Engineer: The target is acetyl-CoA carboxylase from Pediococcus, possibly a single domain: MNKQQELTLINQRIETLFNVSKFNTQFWIVIVNDIYDHSYNIFFSEQRRGQRERSIPIHTLEKYTLIDLEEIVRGLQQRWKFTIKFIQFENQLWPTSQKVIQKKRRRDE

The starting binder is: DIDIDFLKRVFNSDEVKDALRKKEAGIFVFIDDDGNEVVVELDNGDIFFRDEGDGRARVYAKIRVRVRGEEETVYFSFRIRLR

Folding the sequences together gives this model.
């Protein structure tokens, strides 16, 4: 598959999960840099008020560079308004925009 | 900061991988190369599976690791073959 096909598939899976109107529920995307398998793991996360967060793995990007990921993320942000969280991208910058990928955690949580 | 090479050895250990394949909670203790006690905690709610077809699946794990009073969450994944 190529980057455009990957983005289309990810969007379709998000649409399936997000099309259901859910009472008092927040949604976001999590993208994990899997440093062990050299892949990017994408989760759809939801949290209903008063309940624990639920995460659903929707896709894994293999054999793609950080430049490729930057393009895919830009496509997701054009389509979806909810937050995208990045995990295990510490001290890394997006190659094109040169912006920090992952914000540092606050110490007091 | 937790040593990535050490974490790779932990995640490739038989006991951790077996717990992940069975989606079982557990607490594991390792000693790193510097002699520090490293506590690894799995919650079965933090283990996820995705079917990849052809009798294969991917296991994703959200693992809590504590060493020298500091705690970090580490995410990793690996492929398995379904029986």
């Amino acid at each position: 598959m190529n980057k455009q096909q990957e983005l289309t598939l990810i969007n379709q899976r998000i649409e399936t999960l997000f099309n259901v109107s859910k009472f008092n529920t927040q949604f976001w995307i999590v993208i994990v840099n899997d440093i062990y398998d050299h892949s990017y793991n994408i989760f759809f996360s939801e949290q209903r008020r008063g309940q624990r967060e639920r995460s659903i793995p929707i896709h894994t990007l293999e054999k793609y560079t950080l430049i490729d990921l930057e393009e895919i993320v830009r496509g997701l942000q054009q389509r979806w308004k909810f937050t995208i969280k990045f995990i295990q991208f510490e001290n890394q910058l997006w190659p094109t925009s040169q912006k920090v990928i992952q914000k540092k955690r606050r110490r007091d949580e | 900061d937790i040593d990535i090479d050490f974490l790779k050895r932990v995640f490739n250990s038989d006991e951790v991988k077996d717990a992940l394949r069975k989606k079982e909670a557990g607490i594991f203790v390792f000693i790193d190369d510097d002699g520090n006690e490293v506590v690894v905690e799995l919650d079965n709610g933090d283990i996820f599976f995705r079917d990849e077809g052809d009798g294969r699946a991917r296991v994703y794990a959200k693992i809590r690791v504590r060493v020298r009073g500091e705690e970090e969450t580490v995410y990793f994944s690996f492929r398995i073959r379904l029986r």

Analyst: All structures here are modelled, so every effect on binding is a prediction, not a measurement.

Engineer: What happens to binding when the binder carries K8V? Its Lys8, in helix 1, rests against target Tyr36.

Analyst: Predicted binding stays about level, so the starting design remains our reference. Valine still meets Tyr36, suggesting that this contact needs no positive charge. Binder Asp43 also gains a salt bridge to target Arg52, without evident benefit.

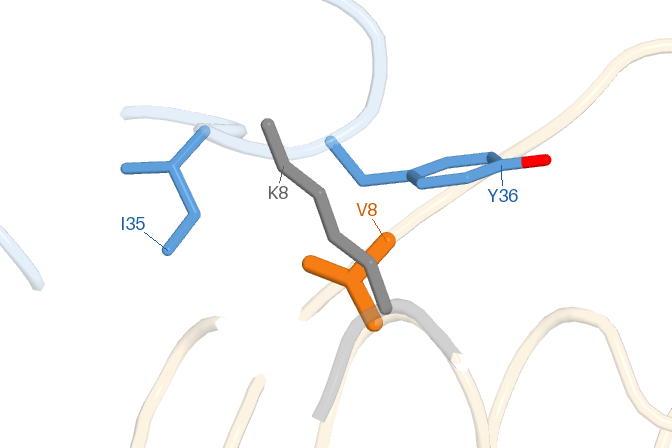
K8V is shown with the old side chain gray, the new one orange, and target Ile35 and Tyr36 blue. The close-ups each come from a single predicted structure, whose polar contacts are dashed; the text follows the consensus of the predictions, so the two can differ.

Engineer: Would binding suffer with K8I, Y60F, F76V and S77Q? Binder Lys8 and Phe76 touch target Tyr36. Binder Tyr60 hydrogen-bonds to target Thr60, and Ser77 to target Asp34 and Asn41.

Analyst: Yes, predicted binding suffers badly, and no reliable bound arrangement emerges. Glutamine may be too long to reproduce serine's hydrogen bonds, but the four substitutions cannot be separated.

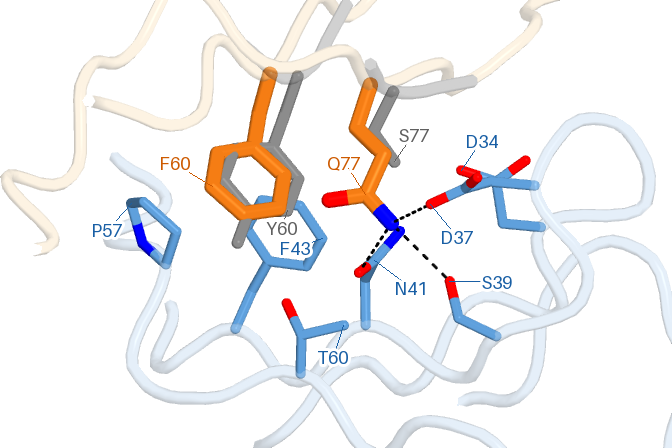
S77Q and Y60F appear with target Asp34, Asn41, Phe43 and Thr60.

Engineer: How does R50L affect recognition? Binder Arg50, in strand 3, lies against target Pro57 and Ile58, close to target Arg13.

Analyst: Predicted recognition improves greatly, and this mutant becomes the reference. Leucine keeps both packing partners. It probably suits their nonpolar surface while removing the repulsion between the two arginines.

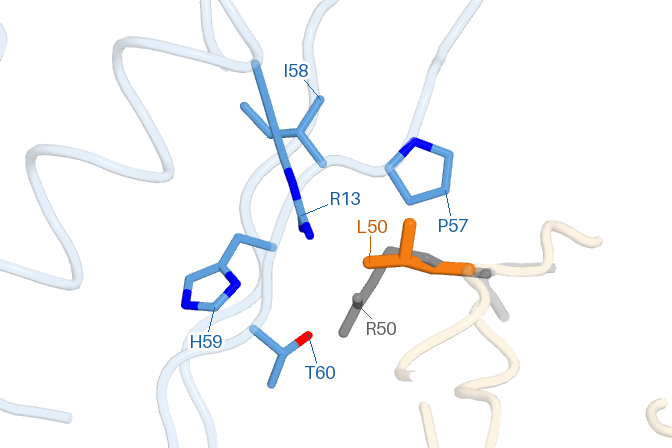
R50L is shown with target Arg13, Pro57 and Ile58.

Engineer: Y60K: good or bad for binding? Besides bonding to target Thr60, this strand 4 tyrosine nestles against target Asn41, Phe43 and Pro57.

Analyst: Very bad; predicted binding drops sharply, and the binder has no dependable placement. A flexible, charged lysine is probably a poor replacement for a ring against phenylalanine and proline.

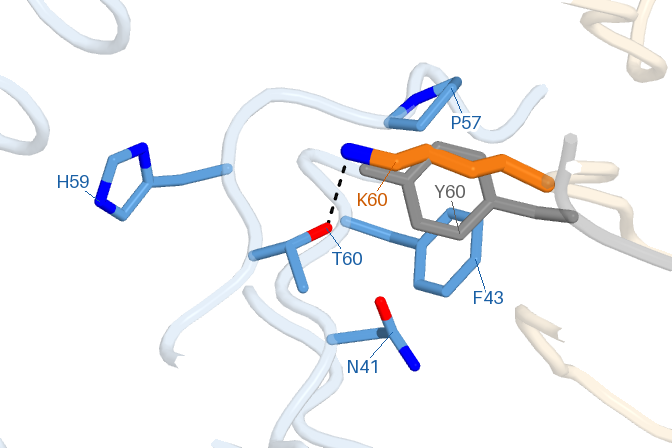
Y60K appears with target Asn41, Phe43, Pro57 and Thr60.

Engineer: What happens with Y60F, which keeps that ring but removes the hydroxyl?

Analyst: Binding is expected to stay level, so the reference keeps tyrosine. Phenylalanine loses the bond to target Thr60 but preserves the packing, and binder Leu50 now reaches target His59. Taken with the lysine mutant, this suggests that the ring matters more than the hydrogen bond.

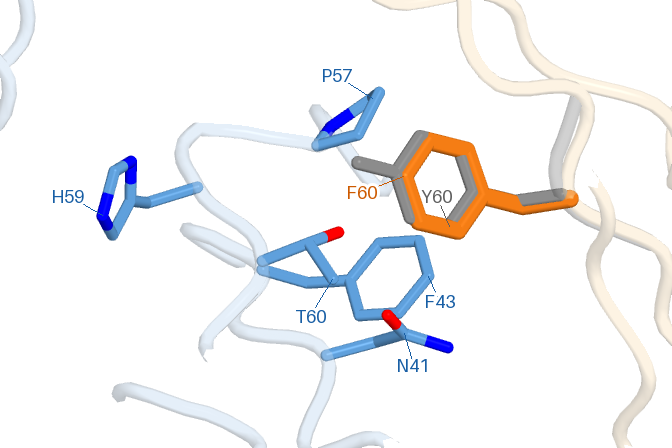
Y60F is drawn with target Phe43, Pro57, His59 and Thr60.

Engineer: Would L7Y, F49W, L50K and F78L hurt binding? Binder Leu7 touches target Tyr36, Phe49 grazes target Pro57, and Leu50 covers target Pro57 and Ile58. Binder Phe78 has no lasting target contact.

Analyst: Yes, modelled binding weakens. Binder positions 7, 49 and 78 engage the target much as before, but Lys50 loses Ile58 and returns a positive charge near target Arg13. That is the likeliest cause, given R50L, though the other substitutions may contribute.

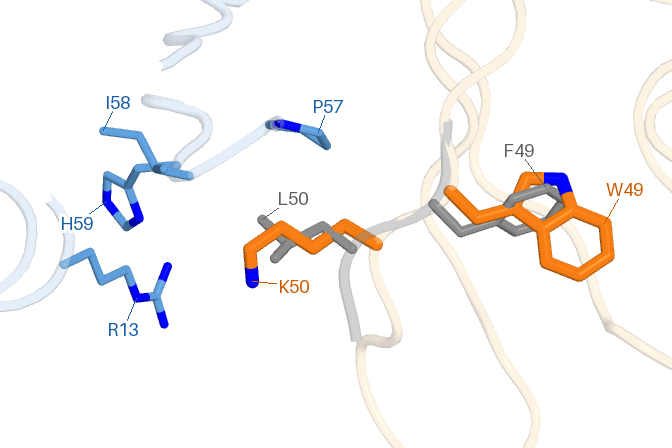
L50K and F49W appear with target Arg13, Pro57 and Ile58.

Engineer: Help me understand how K8I, K62G, Y75N and S77F affect recognition. Binder Lys8 touches target Tyr36, Lys62 bonds to target Ser55, Tyr75 lies on target Val32, Ile87 and Gln88, and Ser77 bonds to target Asp34 and Asn41.

Analyst: Predicted recognition suffers severely, leaving no trustworthy complex to inspect. Strand 5 gives up both an aromatic ring at 75 and a small polar side chain at 77, while glycine may loosen strand 4. Any of these could matter.

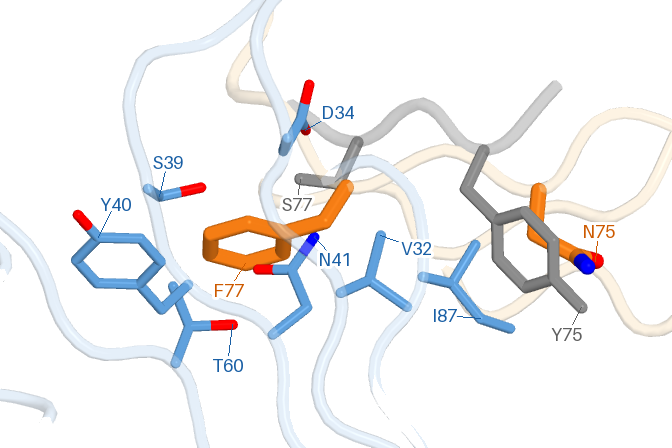
Y75N and S77F are laid onto the reference's pose, with target Val32, Asp34, Asn41 and Ile87.

Engineer: I4V, G45E, F48E and Y75W: good or bad? Binder Ile4 touches target Ile35 and Tyr36, loop residue Gly45 has no steady partner, and Phe48 meets target Ser55 and Pro57. Binder Tyr75 supplements its packing with a backbone hydrogen bond to target Gln88.

Analyst: Good; predicted affinity rises, and all four enter the reference. Trp75 keeps the backbone bond and spreads across target Val30, Val32, Phe43, Ser55 and Ile87. Glu45 forms a salt bridge with target Arg52, and Glu48 with target Arg54. Wider nonpolar coverage and complementary charges could both help, even though binder Val4 loses Ile35 and Phe76 eases away from target Tyr36.

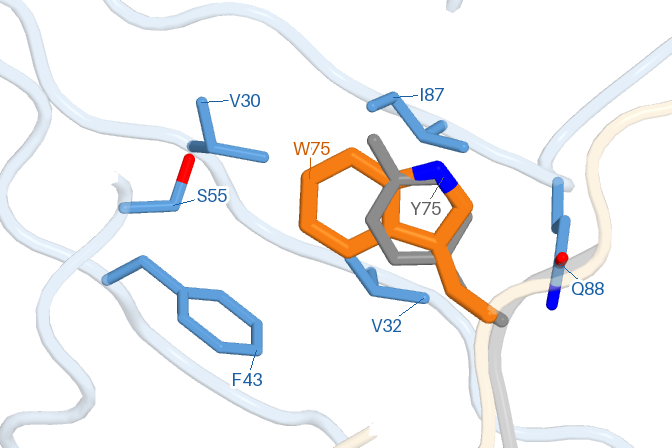
Y75W is shown with target Val30, Val32, Phe43, Ser55, Ile87 and Gln88.

Engineer: What happens when W75S replaces the tryptophan on that patch?

Analyst: Computed binding deteriorates. Serine retains the backbone bond to target Gln88 but packs only against target Val32. Binder Val4 and Val74 also lose target Tyr36, and binder Glu48 loses its salt bridge. The large ring apparently covers the patch and helps seat the rest of the binder.

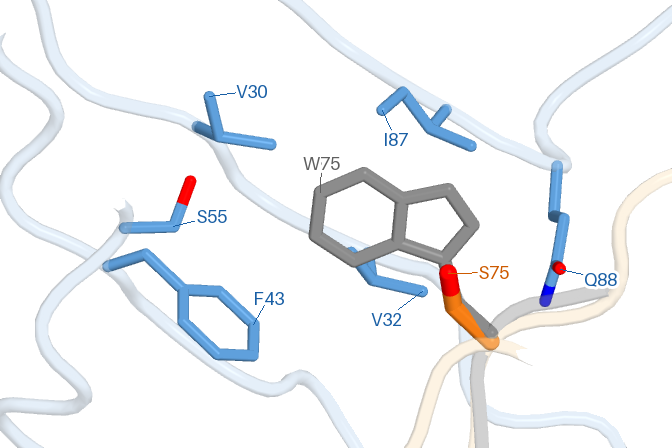
W75S appears with target Val32, Phe43, Ile87 and Gln88.

Engineer: Would binding suffer with F49L, K62Q, V74A and F76V? Binder Val74 leans on target Tyr36. The others only brush the target: Phe49 at Pro57, Lys62 at Ser55, and Phe76 around Tyr36.

Analyst: Yes, heavily, in the prediction. Ala74 just skims the target and Gln62 loses contact, while Val76 settles against Tyr36. These modest changes do not explain so large a drop. Smaller side chains might weaken the binder's own fold, but that is conjecture.

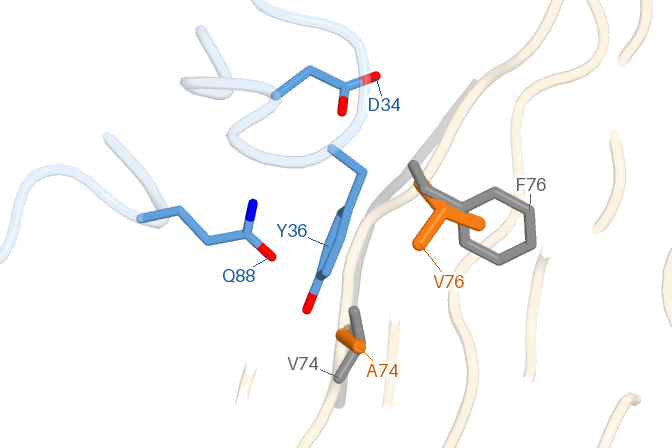
F76V and V74A are drawn with target Asp34, Tyr36 and Gln88.

Engineer: How does recognition respond to R58L, E70Q, W75N and S77Y? Binder Arg58 forms salt bridges with target Asp37 and Glu62, Glu70 has no regular partner, Trp75 covers the patch around target Val32, and Ser77 bonds to target Asp34 and Asn41.

Analyst: Recognition is predicted to suffer, and the binder shifts. Tyr77 takes over the patch that Asn75 vacates, Leu58 moves onto target Asn41, Phe43 and Pro57, and binder Leu7 and Phe11 leave target Tyr36. New contacts, including a salt bridge from binder Lys8 to target Asp37, seemingly fail to compensate.

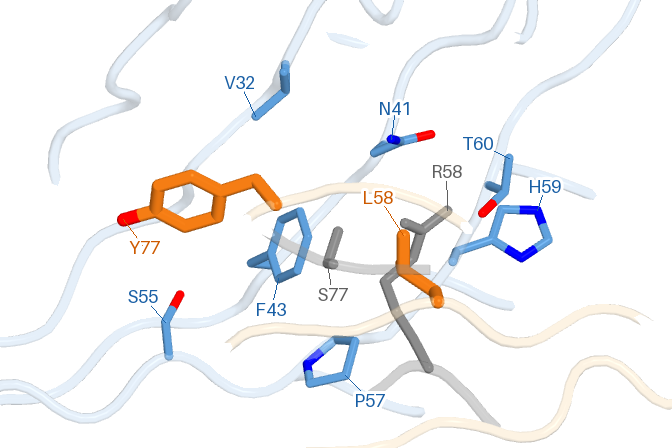
S77Y and R58L appear with target Val32, Asn41, Phe43 and Pro57, the old binder laid onto the new pose.

Engineer: D46F, F49V, R58W and S77F: good or bad? Binder Asp46 pairs with target Arg52 and Phe49 grazes target Pro57, while Arg58 and Ser77 make the polar contacts just described.

Analyst: Very bad; expected binding falls steeply, with no convincing docked position. Bulky aromatics replace salt-bridging and hydrogen-bonding side chains, plausibly costing those interactions and crowding the interface.

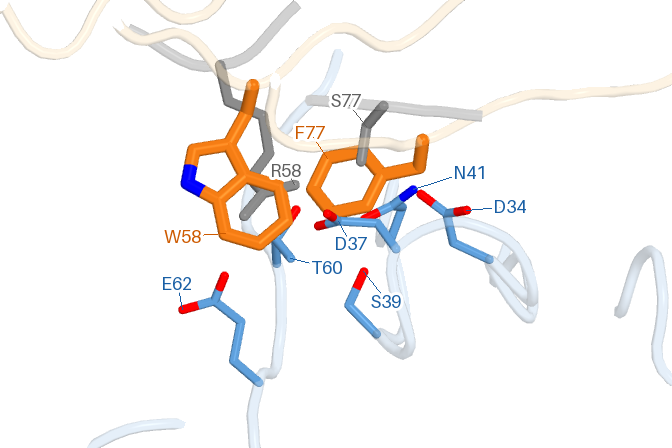
S77F and R58W are laid onto the reference's pose, with target Asp34, Asp37, Asn41 and Glu62.

Engineer: What happens with L42I, E52L, Y60F and R83Q? Of these binder residues, only Tyr60 steadily touches the target, at Asn41, Phe43, Pro57 and Thr60.

Analyst: Predicted binding improves, making this the reference. Phe60 keeps the ring contacts and Leu52 brushes target Thr60. Binder Val4 regains target Ile35, Leu50 reaches target His59, and Lys62 bonds to target Ser55. Y60F alone was neutral earlier, so the combination may subtly improve seating, but no single substitution can be credited.

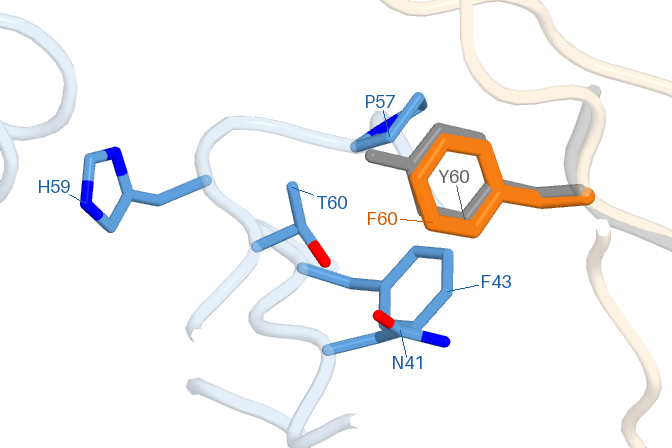
Y60F is shown with target Asn41, Phe43, Pro57 and His59.

Engineer: Would E15A, R58N, F60R and W75H harm binding? Binder Glu15 has no stable target contact, Arg58 pairs with target Asp37 and Glu62, and Phe60 and Trp75 both meet target Phe43.

Analyst: Yes, modelled binding is far weaker, and the binder's placement becomes uncertain. Arginine at 60 may repeat lysine's problem, perhaps compounded by a smaller, more polar ring at 75 and the lost charge at 58.

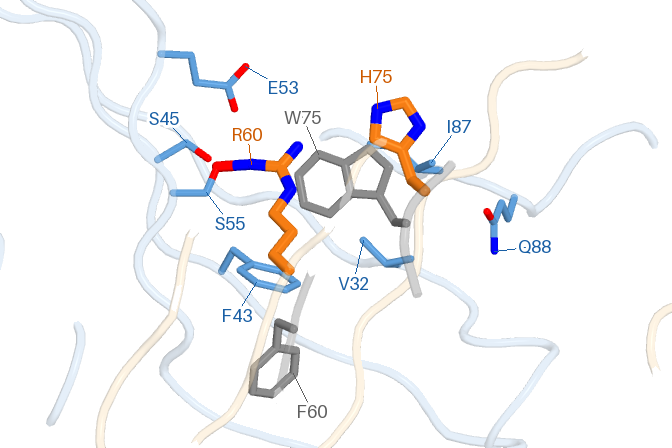
W75H and F60R appear with target Val32, Phe43, Ser55 and Ile87.

Engineer: What do D46Y, E72Q, T73Q and S77Q do to recognition? Binder Asp46 pairs with target Arg52, and Ser77 bonds to target Asp34 and Asn41. Binder Glu72 and Thr73 lack steady target partners.

Analyst: Predicted recognition suffers greatly, and no bound position is credible. Disrupted polar contacts at 46 or 77 are the natural suspects, although this mutant cannot distinguish them.

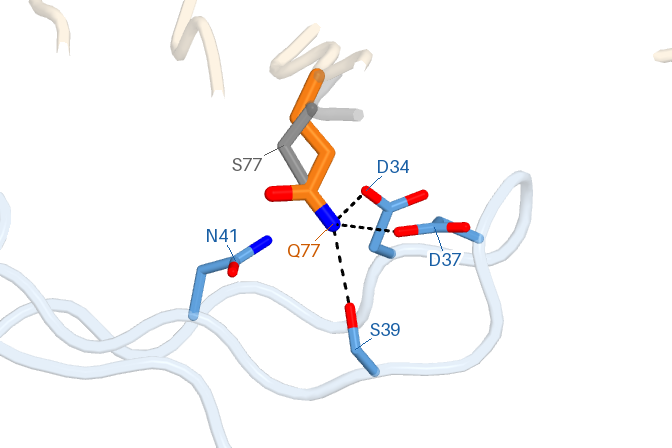
S77Q is drawn with target Asp34, Asp37, Ser39 and Asn41.

Engineer: K8N, F11Q, D46L and S77N: good or bad? Binder Lys8 skims target Tyr36 and His38, Phe11 rests on that tyrosine, and Asp46 and Ser77 have the same partners as before.

Analyst: Very bad; predicted affinity plunges, with no well-defined complex. Even asparagine may fit poorly in serine's place, but losing the ring at 11 or the charge at 46 could also be responsible.

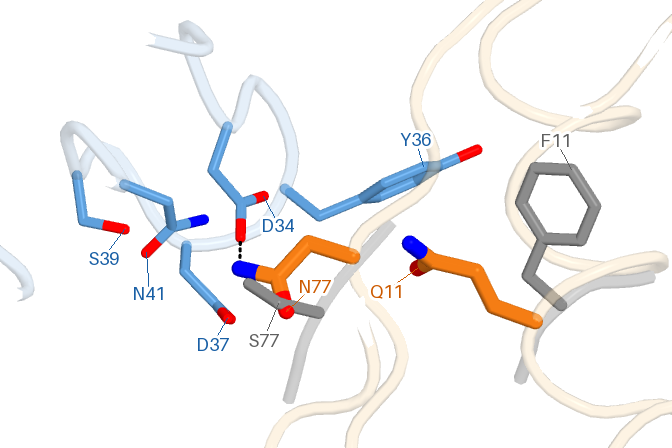
S77N and F11Q appear with target Asp34, Tyr36 and Asn41.

Engineer: Which design comes out best overall?

Analyst: The one combining I4V, L42I, G45E, F48E, R50L, E52L, Y60F, Y75W and R83Q. It has a confidently modelled interface and is predicted to bind far better than the start: DIDVDFLKRVFNSDEVKDALRKKEAGIFVFIDDDGNEVVVEIDNEDIEFLDLGDGRARVFAKIRVRVRGEEETVWFSFRIRLQ

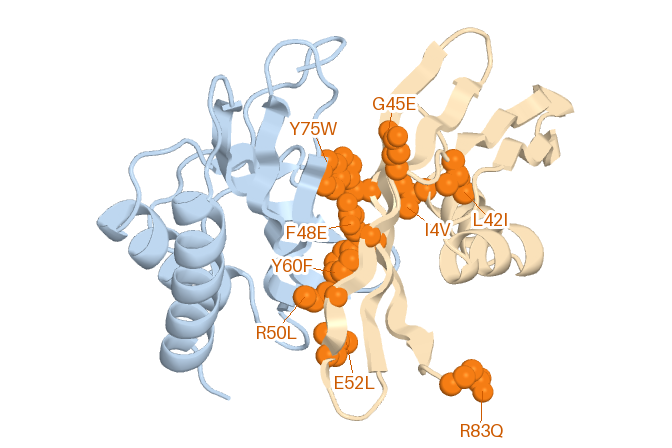
The final complex shows the target in pale blue and the binder in pale orange, with side chains that differ from the start as orange spheres.

Engineer: So what does this target want from a binder?

Analyst: The predictions favor a nonpolar side chain such as leucine at binder position 50, against target Pro57 and Ile58; an aromatic ring at 60, against target Phe43 and Pro57; and a large ring such as tryptophan at 75, over target Val30, Val32 and Ile87. Single substitutions support each of these. They argue against positive charge at 50, near target Arg13, or at 60, and against a small polar residue at 75.

The other preferences rest on modelled contacts and combined substitutions. Keep serine at 77 to bond with target Asp34 and Asn41: every mutant replacing it fares worse, though none changes it alone. Surround target Tyr36 with nonpolar side chains at binder 4, 7, 11, 74 and 76. Finally, the predictions favor complementary charges, with acidic residues at binder 43, 45, 46 and 48 facing target Arg52 and Arg54, and arginines at 58 and 79 facing the target's acidic patch of Asp37 and Glu62.